# Fitting a helical minibinder to a bacterial aldolase

The binder covers a mixed surface of helices, strands and loops on a bacterial putative 4-hydroxy-4-methyl-2-oxoglutarate aldolase. Phenylalanine, valine, leucine and proline lie here among charged and polar side chains, and the 64-residue binder meets them with two helices. All structures and effects on binding described here are computer predictions, not measurements.

Target sequence: MPADQLVEKFRAVDTTALCDADKSTRVLDSAIRPRSGAVRIFGPAFTVRCTGDFFAVLRAIETAAPGDVLVVDGGGSEIAFAGELFARGALVRQLGGIVIDGGYRDIAYVRSCPLPIYSRFVTPMAGSTTELGELQIPVTCGGVPVVPGDLILADEEGVIVVAPDRIETLLDDAAAVKEAESRLVAKLAAGATLSDGLNVAAHADALHRGEPSALQFLA

Starting binder: GIDLKKLTKKERRAAQRQMYRETERKLEKNSKEKDKDKRKEKNKKVYEEYFEFQLDYLTANRKD

In silico complex, binder last:
């Protein structure tokens, strides 16, 4: 579970501002979509790897700590790794969400479930239960590497992954992005143009000359 | 609301279970709303309340 100060900082930002603060931020493939109306996630990754078999997901639900976010690498298998029962079990265990690079099922229940659930697809066929799988090891989910304890953040825009030693700086920088955006929004509401708040002309000139430059908010 | 930091670990767990049950009850009640947009807006508030409660609950548990 993230520290108190990180939780407060997270409440002030969103995944878009976090990505603007650091363009190298790991973003899960957009095919990983929310299946529940509960979209917000903020918690440490509990990683799972399995292929064609879902017993490891059950083991993870029963092992993970409150606040943990399951991150499941399904190995390309075209099966559901979880459904209604596992969502209910995760809620009992107070998990922060389930993110599956693979299938989910029982969508009639899941749509209104208070647990955030993300998956690459929906399918009615579950996997087998005869393999142990692997827990808390490096995985690939949504095309990006995820290690145990990486912070998973999500909202309506998507799912991102942030190393624990980076999260505080990233949250601070994202808050600064949100503040600068708020100031420009106020200027636009008053009739200003984007060029009044951004270095459009200077940035374009630098790019025409092949020089390093960044699009920036003006003071 | 209840200050979760003032509760024991057992009391916080009971409060979390009650919050979960209330959340399910609210979502079930909202499922009877026939207007899809109104239902989505009501549920958004319920999801936000549950998310914020879970963050507060887990934060309070780290201090124990």
């Amino acid at each position: 579970m993230p520290a108190d100060q990180l939780v407060e900082k997270f409440r002030a930002v969103d995944t878009t501002a976090l990505c603007d603060a650091d363009k190298s931020t790991r973003v899960l493939d957009s095919a990983i979509r929310p299946r529940s109306g509960a979209v917000r996630i903020f918690g440490p990754a509990f990683t799972v790897r399995c292929t064609g078999d879902f017993f490891a997901v059950l083991r993870a639900i029963e092992t993970a700590a409150p606040g943990d976010v399951l991150v499941v690498d399904g190995g390309g298998s075209e099966i559901a790794f979880a459904g209604e029962l596992f969502a209910r079990g995760a809620l009992v265990r107070q998990l922060g969400g389930i993110v599956i690079d693979g299938g989910y099922r029982d969508i009639a229940y899941v749509r209104s479930c208070p647990l955030p659930i993300y998956s690459r697809f929906v399918t009615p066929m579950a996997g087998s239960t005869t393999e142990l799988g692997e827990l808390q090891i490096p995985v690939t989910c949504g095309g990006v590497p995820v290690v145990p304890g990486d912070l998973i953040l999500a909202d309506e825009e998507g799912v991102i992954v942030v190393a624990p030693d980076r999260i505080e700086t990233l949250l601070d920088d994202a808050a600064a992005v949100k503040e600068a955006e708020s100031r420009l929004v106020a200027k636009l509401a008053a009739g200003a143009t984007l060029s009044d708040g951004l270095n459009v002309a200077a940035h374009a000139d630098a790019l025409h000359r092949g020089e390093p430059s960044a699009l920036q908010f003006l003071a | 609301g209840i200050d979760l930091k003032k509760l024991t670990k057992k009391e916080r767990r009971a409060a979390q279970r009650q919050m979960y049950r209330e959340t399910e009850r609210k979502l079930e009640k909202n499922s009877k709303e026939k207007d899809k947009d109104k239902r989505k807006e009501k549920n958004k508030k319920v999801y936000e309340e549950y998310f914020e409660f879970q963050l507060d609950y887990l934060t309070a548990n780290r201090k124990d």

Each candidate adds mutations to the parent, the best design so far, and is compared with it.

## 1. Q16H and L58F

Binder Gln16 hydrogen-bonds to target Gln94, while Leu58 rests on the target's Met1, Pro66 and Gly67. What do Q16H and L58F do?

They are predicted to strengthen binding, and the candidate becomes the parent. His16 touches Gln94 without the hydrogen bond, and Phe58 moves onto target Phe42 and Pro44. An aromatic ring plausibly suits this nonpolar strand, though either mutation could contribute.

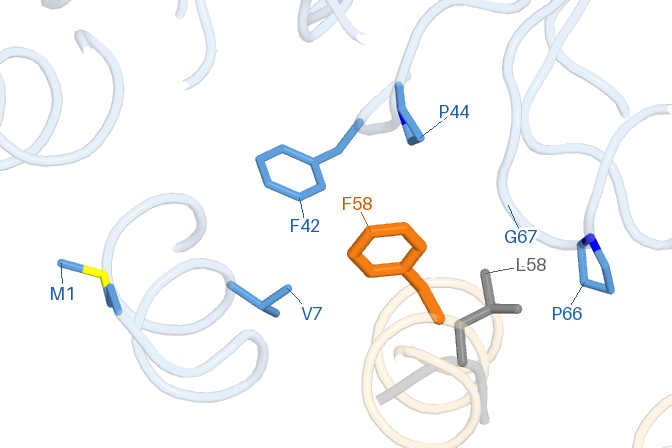
L58F, with the old side chain gray, the new one orange, and target residues including Phe42, Pro44 and Pro66 blue. The close-ups each come from a single predicted structure, whose polar contacts are dashed; a bond that most other predictions lack is treated as absent in the text.

## 2. Y20W and T59I

How does the design fare with Y20W, where binder Tyr20 lies against target Leu91, and T59I, where Thr59 meets target Ala3, Asp4 and Val7?

This candidate is expected to be a stronger binder, so both mutations carry forward. Trp20 spans target Leu91 and Val92, while Ile59 stays against Asp4 and Val7. Both probably bury more nonpolar surface, which may offset a lost salt bridge between binder Glu24 and target Arg88.

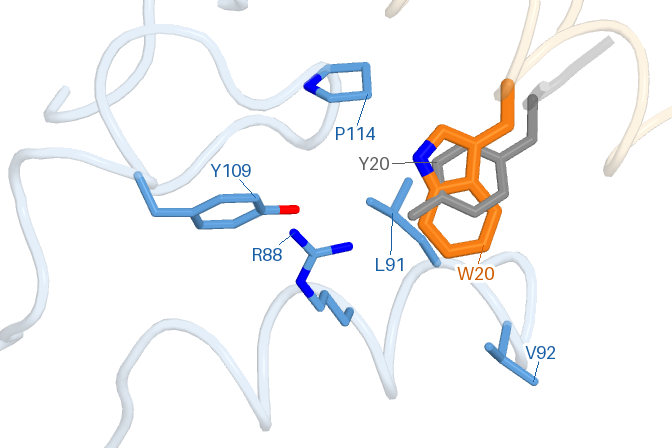
Y20W beside target Arg88, Leu91 and Val92.

## 3. E24L and L27G

Binder Glu24 only grazes target Arg88, Tyr109 and Pro114, and Leu27 brushes target Ser112. What follows from E24L and L27G?

The pair is predicted to weaken binding greatly, and the parent stays. The binder shifts, with Leu24 on target Leu91 and Gly27 making no lasting contact. Glycine's flexibility may destabilize the first helix, a cost possible even where contacts are sparse.

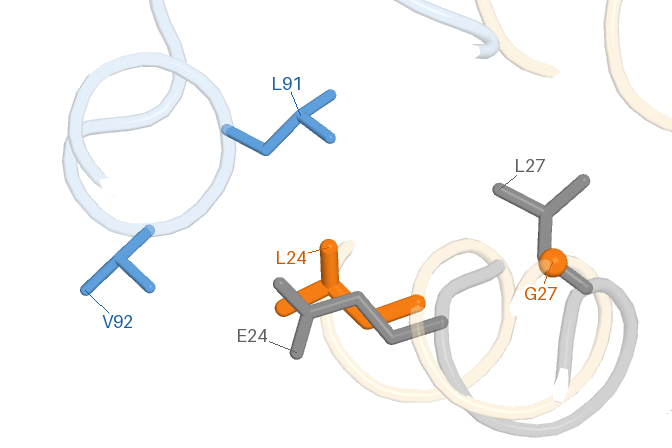
E24L and L27G near target Leu91 and Val92, with the old binder overlaid on the new pose.

## 4. F51R and L55R

Binder Phe51 sits against target Phe10, Arg40, Ile41 and Phe42, and Leu55 against target Val7, Phe10, Arg11 and Phe42. What happens with F51R and L55R?

The result is expected to be a far weaker binder and is dropped. It cannot be placed reliably on the target, so its contacts are unknown. Burying positive charges on a hydrophobic patch bordered by arginines is probably costly.

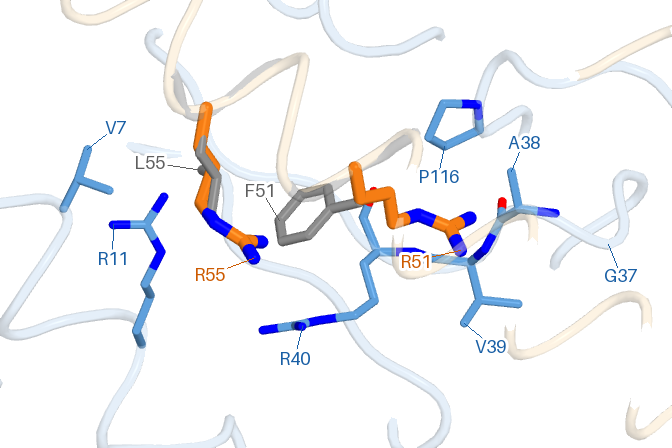
F51R and L55R overlaid on the parent's pose, near target Val7, Arg11 and Arg40.

## 5. W20E and D56W

Binder Trp20 covers target Leu91 and Val92, and Asp56 forms a salt bridge with target Arg11. How do W20E and D56W play out?

They are predicted to weaken binding sharply, and neither is kept. Glu20 touches Leu91 but not Val92, while Trp56 lies on target Asp4 and Val7. That new packing apparently cannot repay the loss of both a broad aromatic contact and a charge pair.

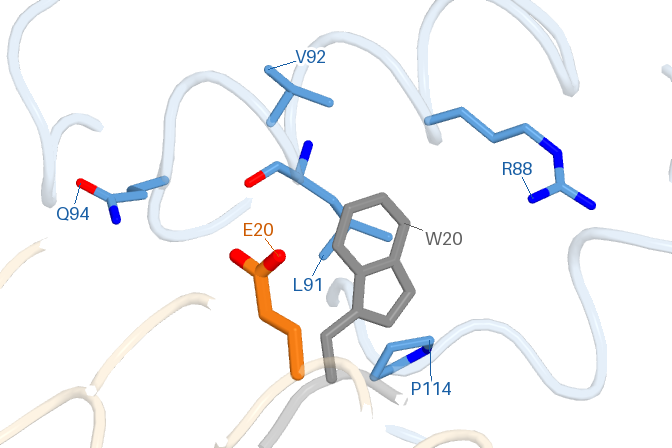
W20E with target Leu91, Val92 and Gln94.

## 6. E52L and F58L

What comes of E52L, at a binder glutamate paired with target Arg11, and F58L, at a ring touching target Ala3, Val7 and Phe42?

The candidate is expected to be a weaker binder and is set aside. Leu52 touches Arg11 but cannot form a salt bridge, and Leu58 returns to target Pro66 and Gly67. Losing either the charge pair or the packing against Phe42 could explain this.

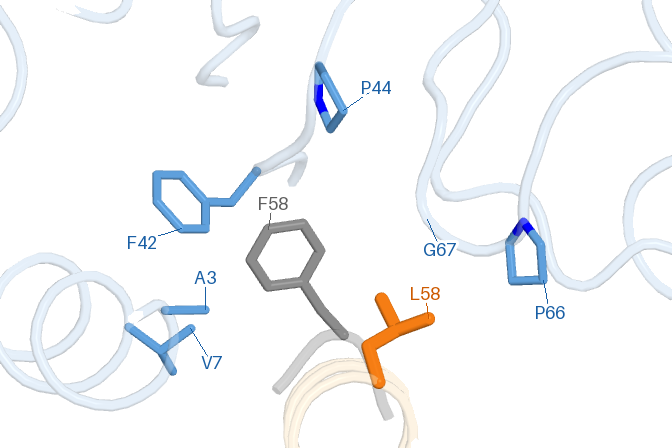
F58L among target Val7, Phe42, Pro66 and Gly67.

## 7. E24H and Y50R

Binder Glu24 skims target Arg88, Tyr109 and Pro114, while Tyr50 rests on that proline. Where do E24H and Y50R lead?

These mutations are predicted to weaken binding considerably, leaving the parent in place. The binder repositions, His24 finds no stable partner, and Arg50 moves to target Pro116. Aromatic rings stack well on proline, so giving up the ring beside Pro114 is a likely cost.

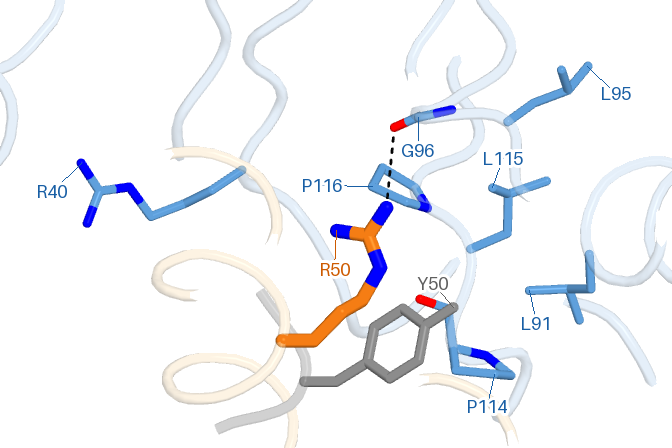
Y50R near target Leu91, Pro114 and Pro116.

## 8. F51R and I59E

Binder Phe51 contacts target Phe10 and Arg40 through Phe42, and Ile59 meets target Asp4 and Val7. What is the effect of F51R with I59E?

This design is expected to be a much weaker binder and goes no further. No dependable bound arrangement emerges. Arg51 would bring charge to the target's phenylalanines, and Glu59 might be repelled by Asp4.

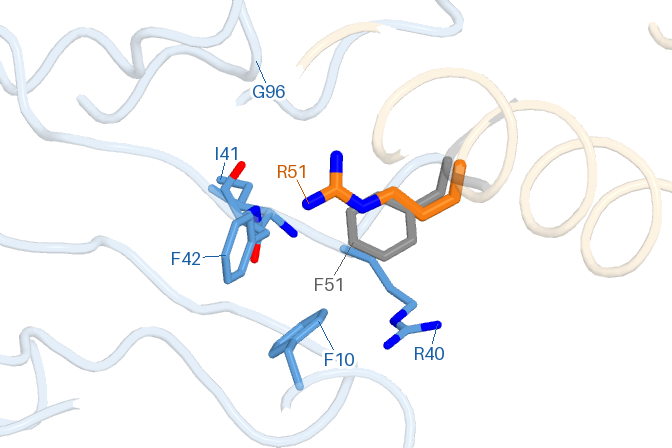
F51R overlaid on the parent's pose, beside target Phe10, Arg40 and Phe42.

## 9. E52R and R62E

Binder Glu52 pairs with target Arg11, and Arg62 touches target Ala3. What if E52R and R62E reverse both charges?

The swap is predicted to weaken binding, so the parent remains. Arg52 lies against Arg11, bringing positive charges together, and Glu62 has no persistent contact. Repulsion in place of attraction probably contributes.

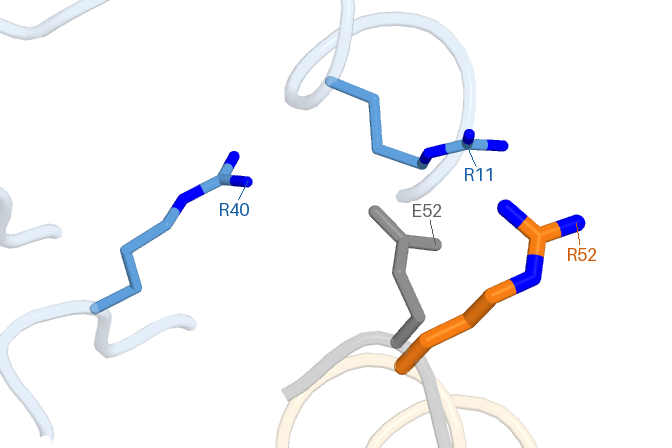
E52R beside target Arg11 and Arg40.

## 10. L55M and I59W

Binder Leu55 nestles among target Val7, Phe10, Arg11 and Phe42, with Ile59 a turn away on target Asp4 and Val7. How do L55M and I59W compare?

The candidate is expected to be a far weaker binder and is discarded. Met55 keeps only Val7 and Phe42, while Trp59 takes up target Ala3, Val7 and Phe42. Binder Phe58 loses those same partners, suggesting that the bulky tryptophan crowds out its neighbor.

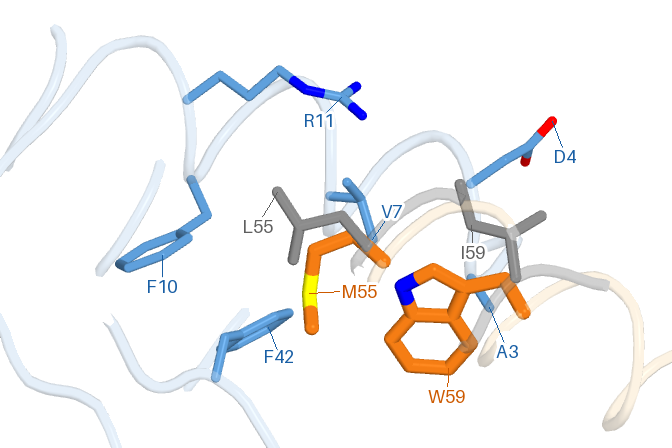
L55M and I59W with target Ala3, Val7, Phe10 and Phe42.

## 11. E24Q and L55R

Binder Glu24 lightly touches target Arg88, Tyr109 and Pro114, and Leu55 contacts target Val7, Phe10, Arg11 and Phe42. What do E24Q and L55R bring?

Together they are predicted to weaken binding severely and are not retained. The binder's placement is uncertain, as in candidate 4, which shares L55R. That points to a poorly tolerated charge at position 55, without isolating it.

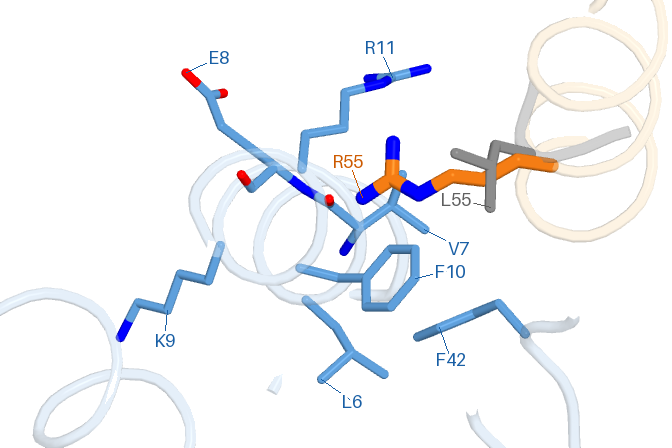
L55R overlaid on the parent's pose, among target Val7, Phe10, Arg11 and Phe42.

## 12. F51L and E52D

Binder Phe51 spans target Phe10, Arg40, Ile41 and Phe42, and Glu52 bridges to target Arg11. What happens when F51L and E52D shorten both?

This version is expected to be a weaker binder, and the parent stands. Asp52 preserves the salt bridge, but Leu51 reaches only Arg40. Leucine seems too small to cover the patch, although the shorter acid may also matter.

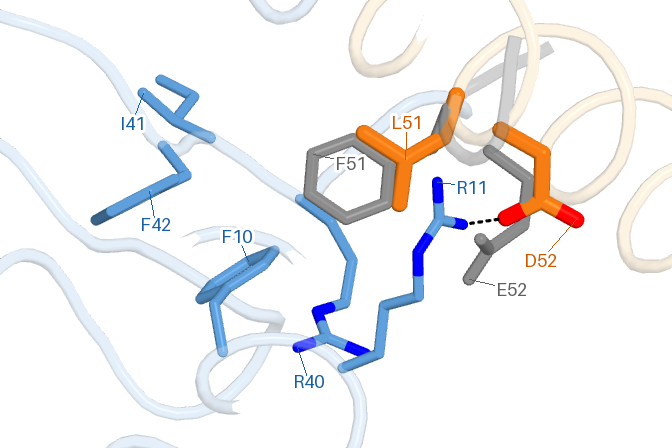
F51L and E52D near target Phe10, Arg11, Arg40 and Phe42.

## 13. L27E and Y57K

Binder Leu27 just reaches target Ser112, while Tyr57 lies against target Gln94 and hydrogen-bonds to it. How does the design respond to L27E and Y57K?

The mutations are predicted to weaken binding markedly and are dropped. Glu27 has no regular partner, and Lys57 keeps a hydrogen bond to Gln94 while touching target Pro66. Binder His16 loses Gln94 and Trp20 loses target Leu91 and Val92, so a loosened first helix may be responsible.

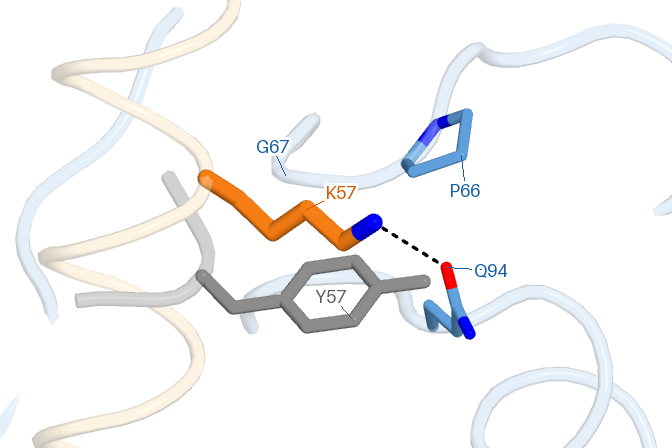
Y57K beside target Pro66, Gly67 and Gln94.

## 14. W20Y and Y50K

With binder Trp20 on target Leu91 and Val92, and Tyr50 on target Pro114, what do W20Y and Y50K change?

The resulting design is expected to be a much weaker binder and is not kept. Tyr20 touches Leu91 and Pro114 but misses Val92. Lys50 scarcely reaches Pro114, which binder Tyr47 also leaves. Reduced aromatic cover on this nonpolar surface is a plausible cause.

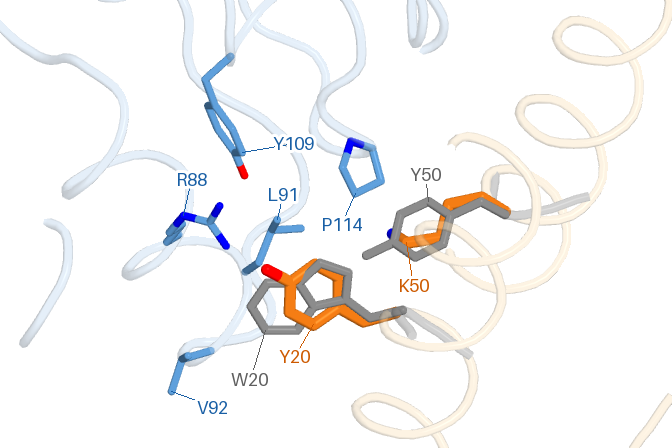
W20Y and Y50K with target Leu91, Val92 and Pro114.

## 15. L27I and I59N

Binder Leu27 grazes target Ser112, and Ile59 leans on target Asp4 and Val7. What results from L27I and I59N?

They are predicted to weaken binding greatly, so the parent is unchanged. Ile27 settles on Ser112 and Asn59 keeps the same partners, so these contacts do not explain the drop. Asparagine's polarity beside Val7 and its low helix propensity are possible reasons.

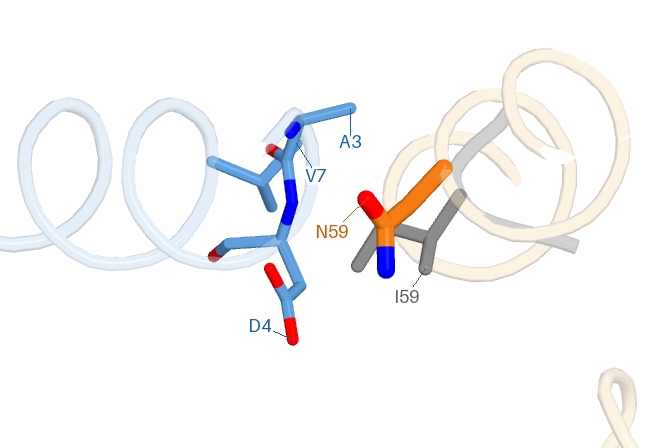
I59N near target Ala3, Asp4 and Val7.

## 16. Y50F and N61S

Binder Tyr50 rests on target Pro114, while Asn61 has no consistent target contact. How do Y50F and N61S fare?

The candidate is expected to be a stronger binder and becomes the parent. Phe50 contacts target Leu91 as well as Pro114, and Ser61 brushes target Pro66. Removing the hydroxyl may let the ring sit better between nonpolar partners, though the serine's share is unknown.

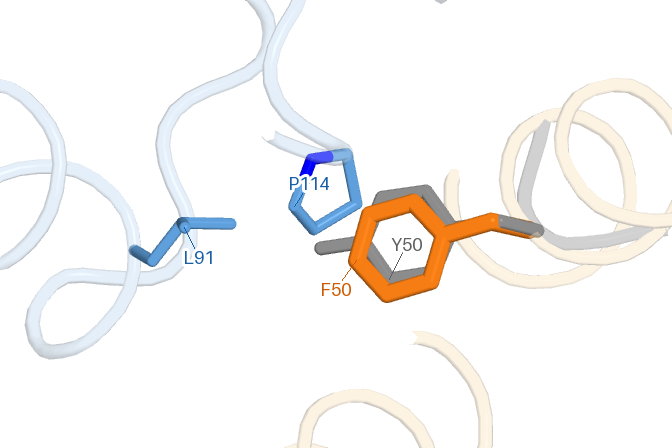
Y50F with target Leu91 and Pro114.

## What the target wants

Candidate 16 is the best design overall. Carrying Q16H, Y20W, Y50F, L58F, T59I and N61S, it is expected to be a far stronger binder than the starting design, and its interface is predicted with confidence.

Final binder: GIDLKKLTKKERRAAHRQMWRETERKLEKNSKEKDKDKRKEKNKKVYEEFFEFQLDYFIASRKD

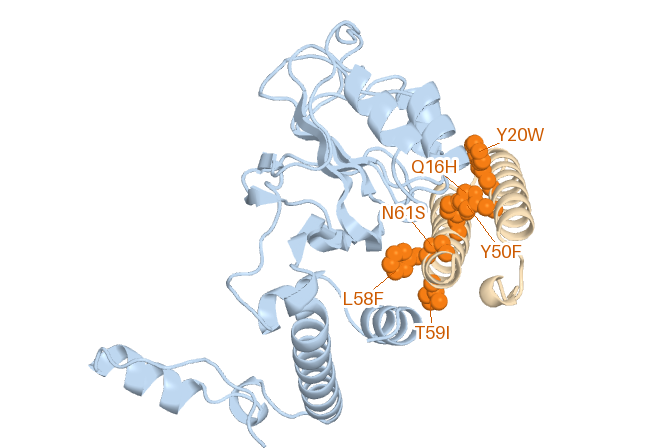
The final complex, with the target pale blue, the binder pale orange and side chains that differ from the start as orange spheres.

Because mutations come in pairs, preferences at single positions are inferences. Over target Val7, Phe10 and Phe42, the predictions favor a fitted hydrophobic stripe on the binder: phenylalanine at 51 and 58, leucine at 55 and isoleucine at 59. Over target Leu91, Val92 and Pro114, they favor aromatic rings, with tryptophan at binder position 20 and phenylalanine at 50. At the edges, the favored designs keep acids at binder positions 52 and 56 facing target Arg11, and binder Tyr57 against target Gln94.

The predictions argue against charged side chains at binder positions 20, 50, 51 and 55, smaller ones at 51 and 58, and polar or oversized ones at 59. They also discourage a positive charge facing target Arg11 and a glycine at position 27 in the binder's first helix.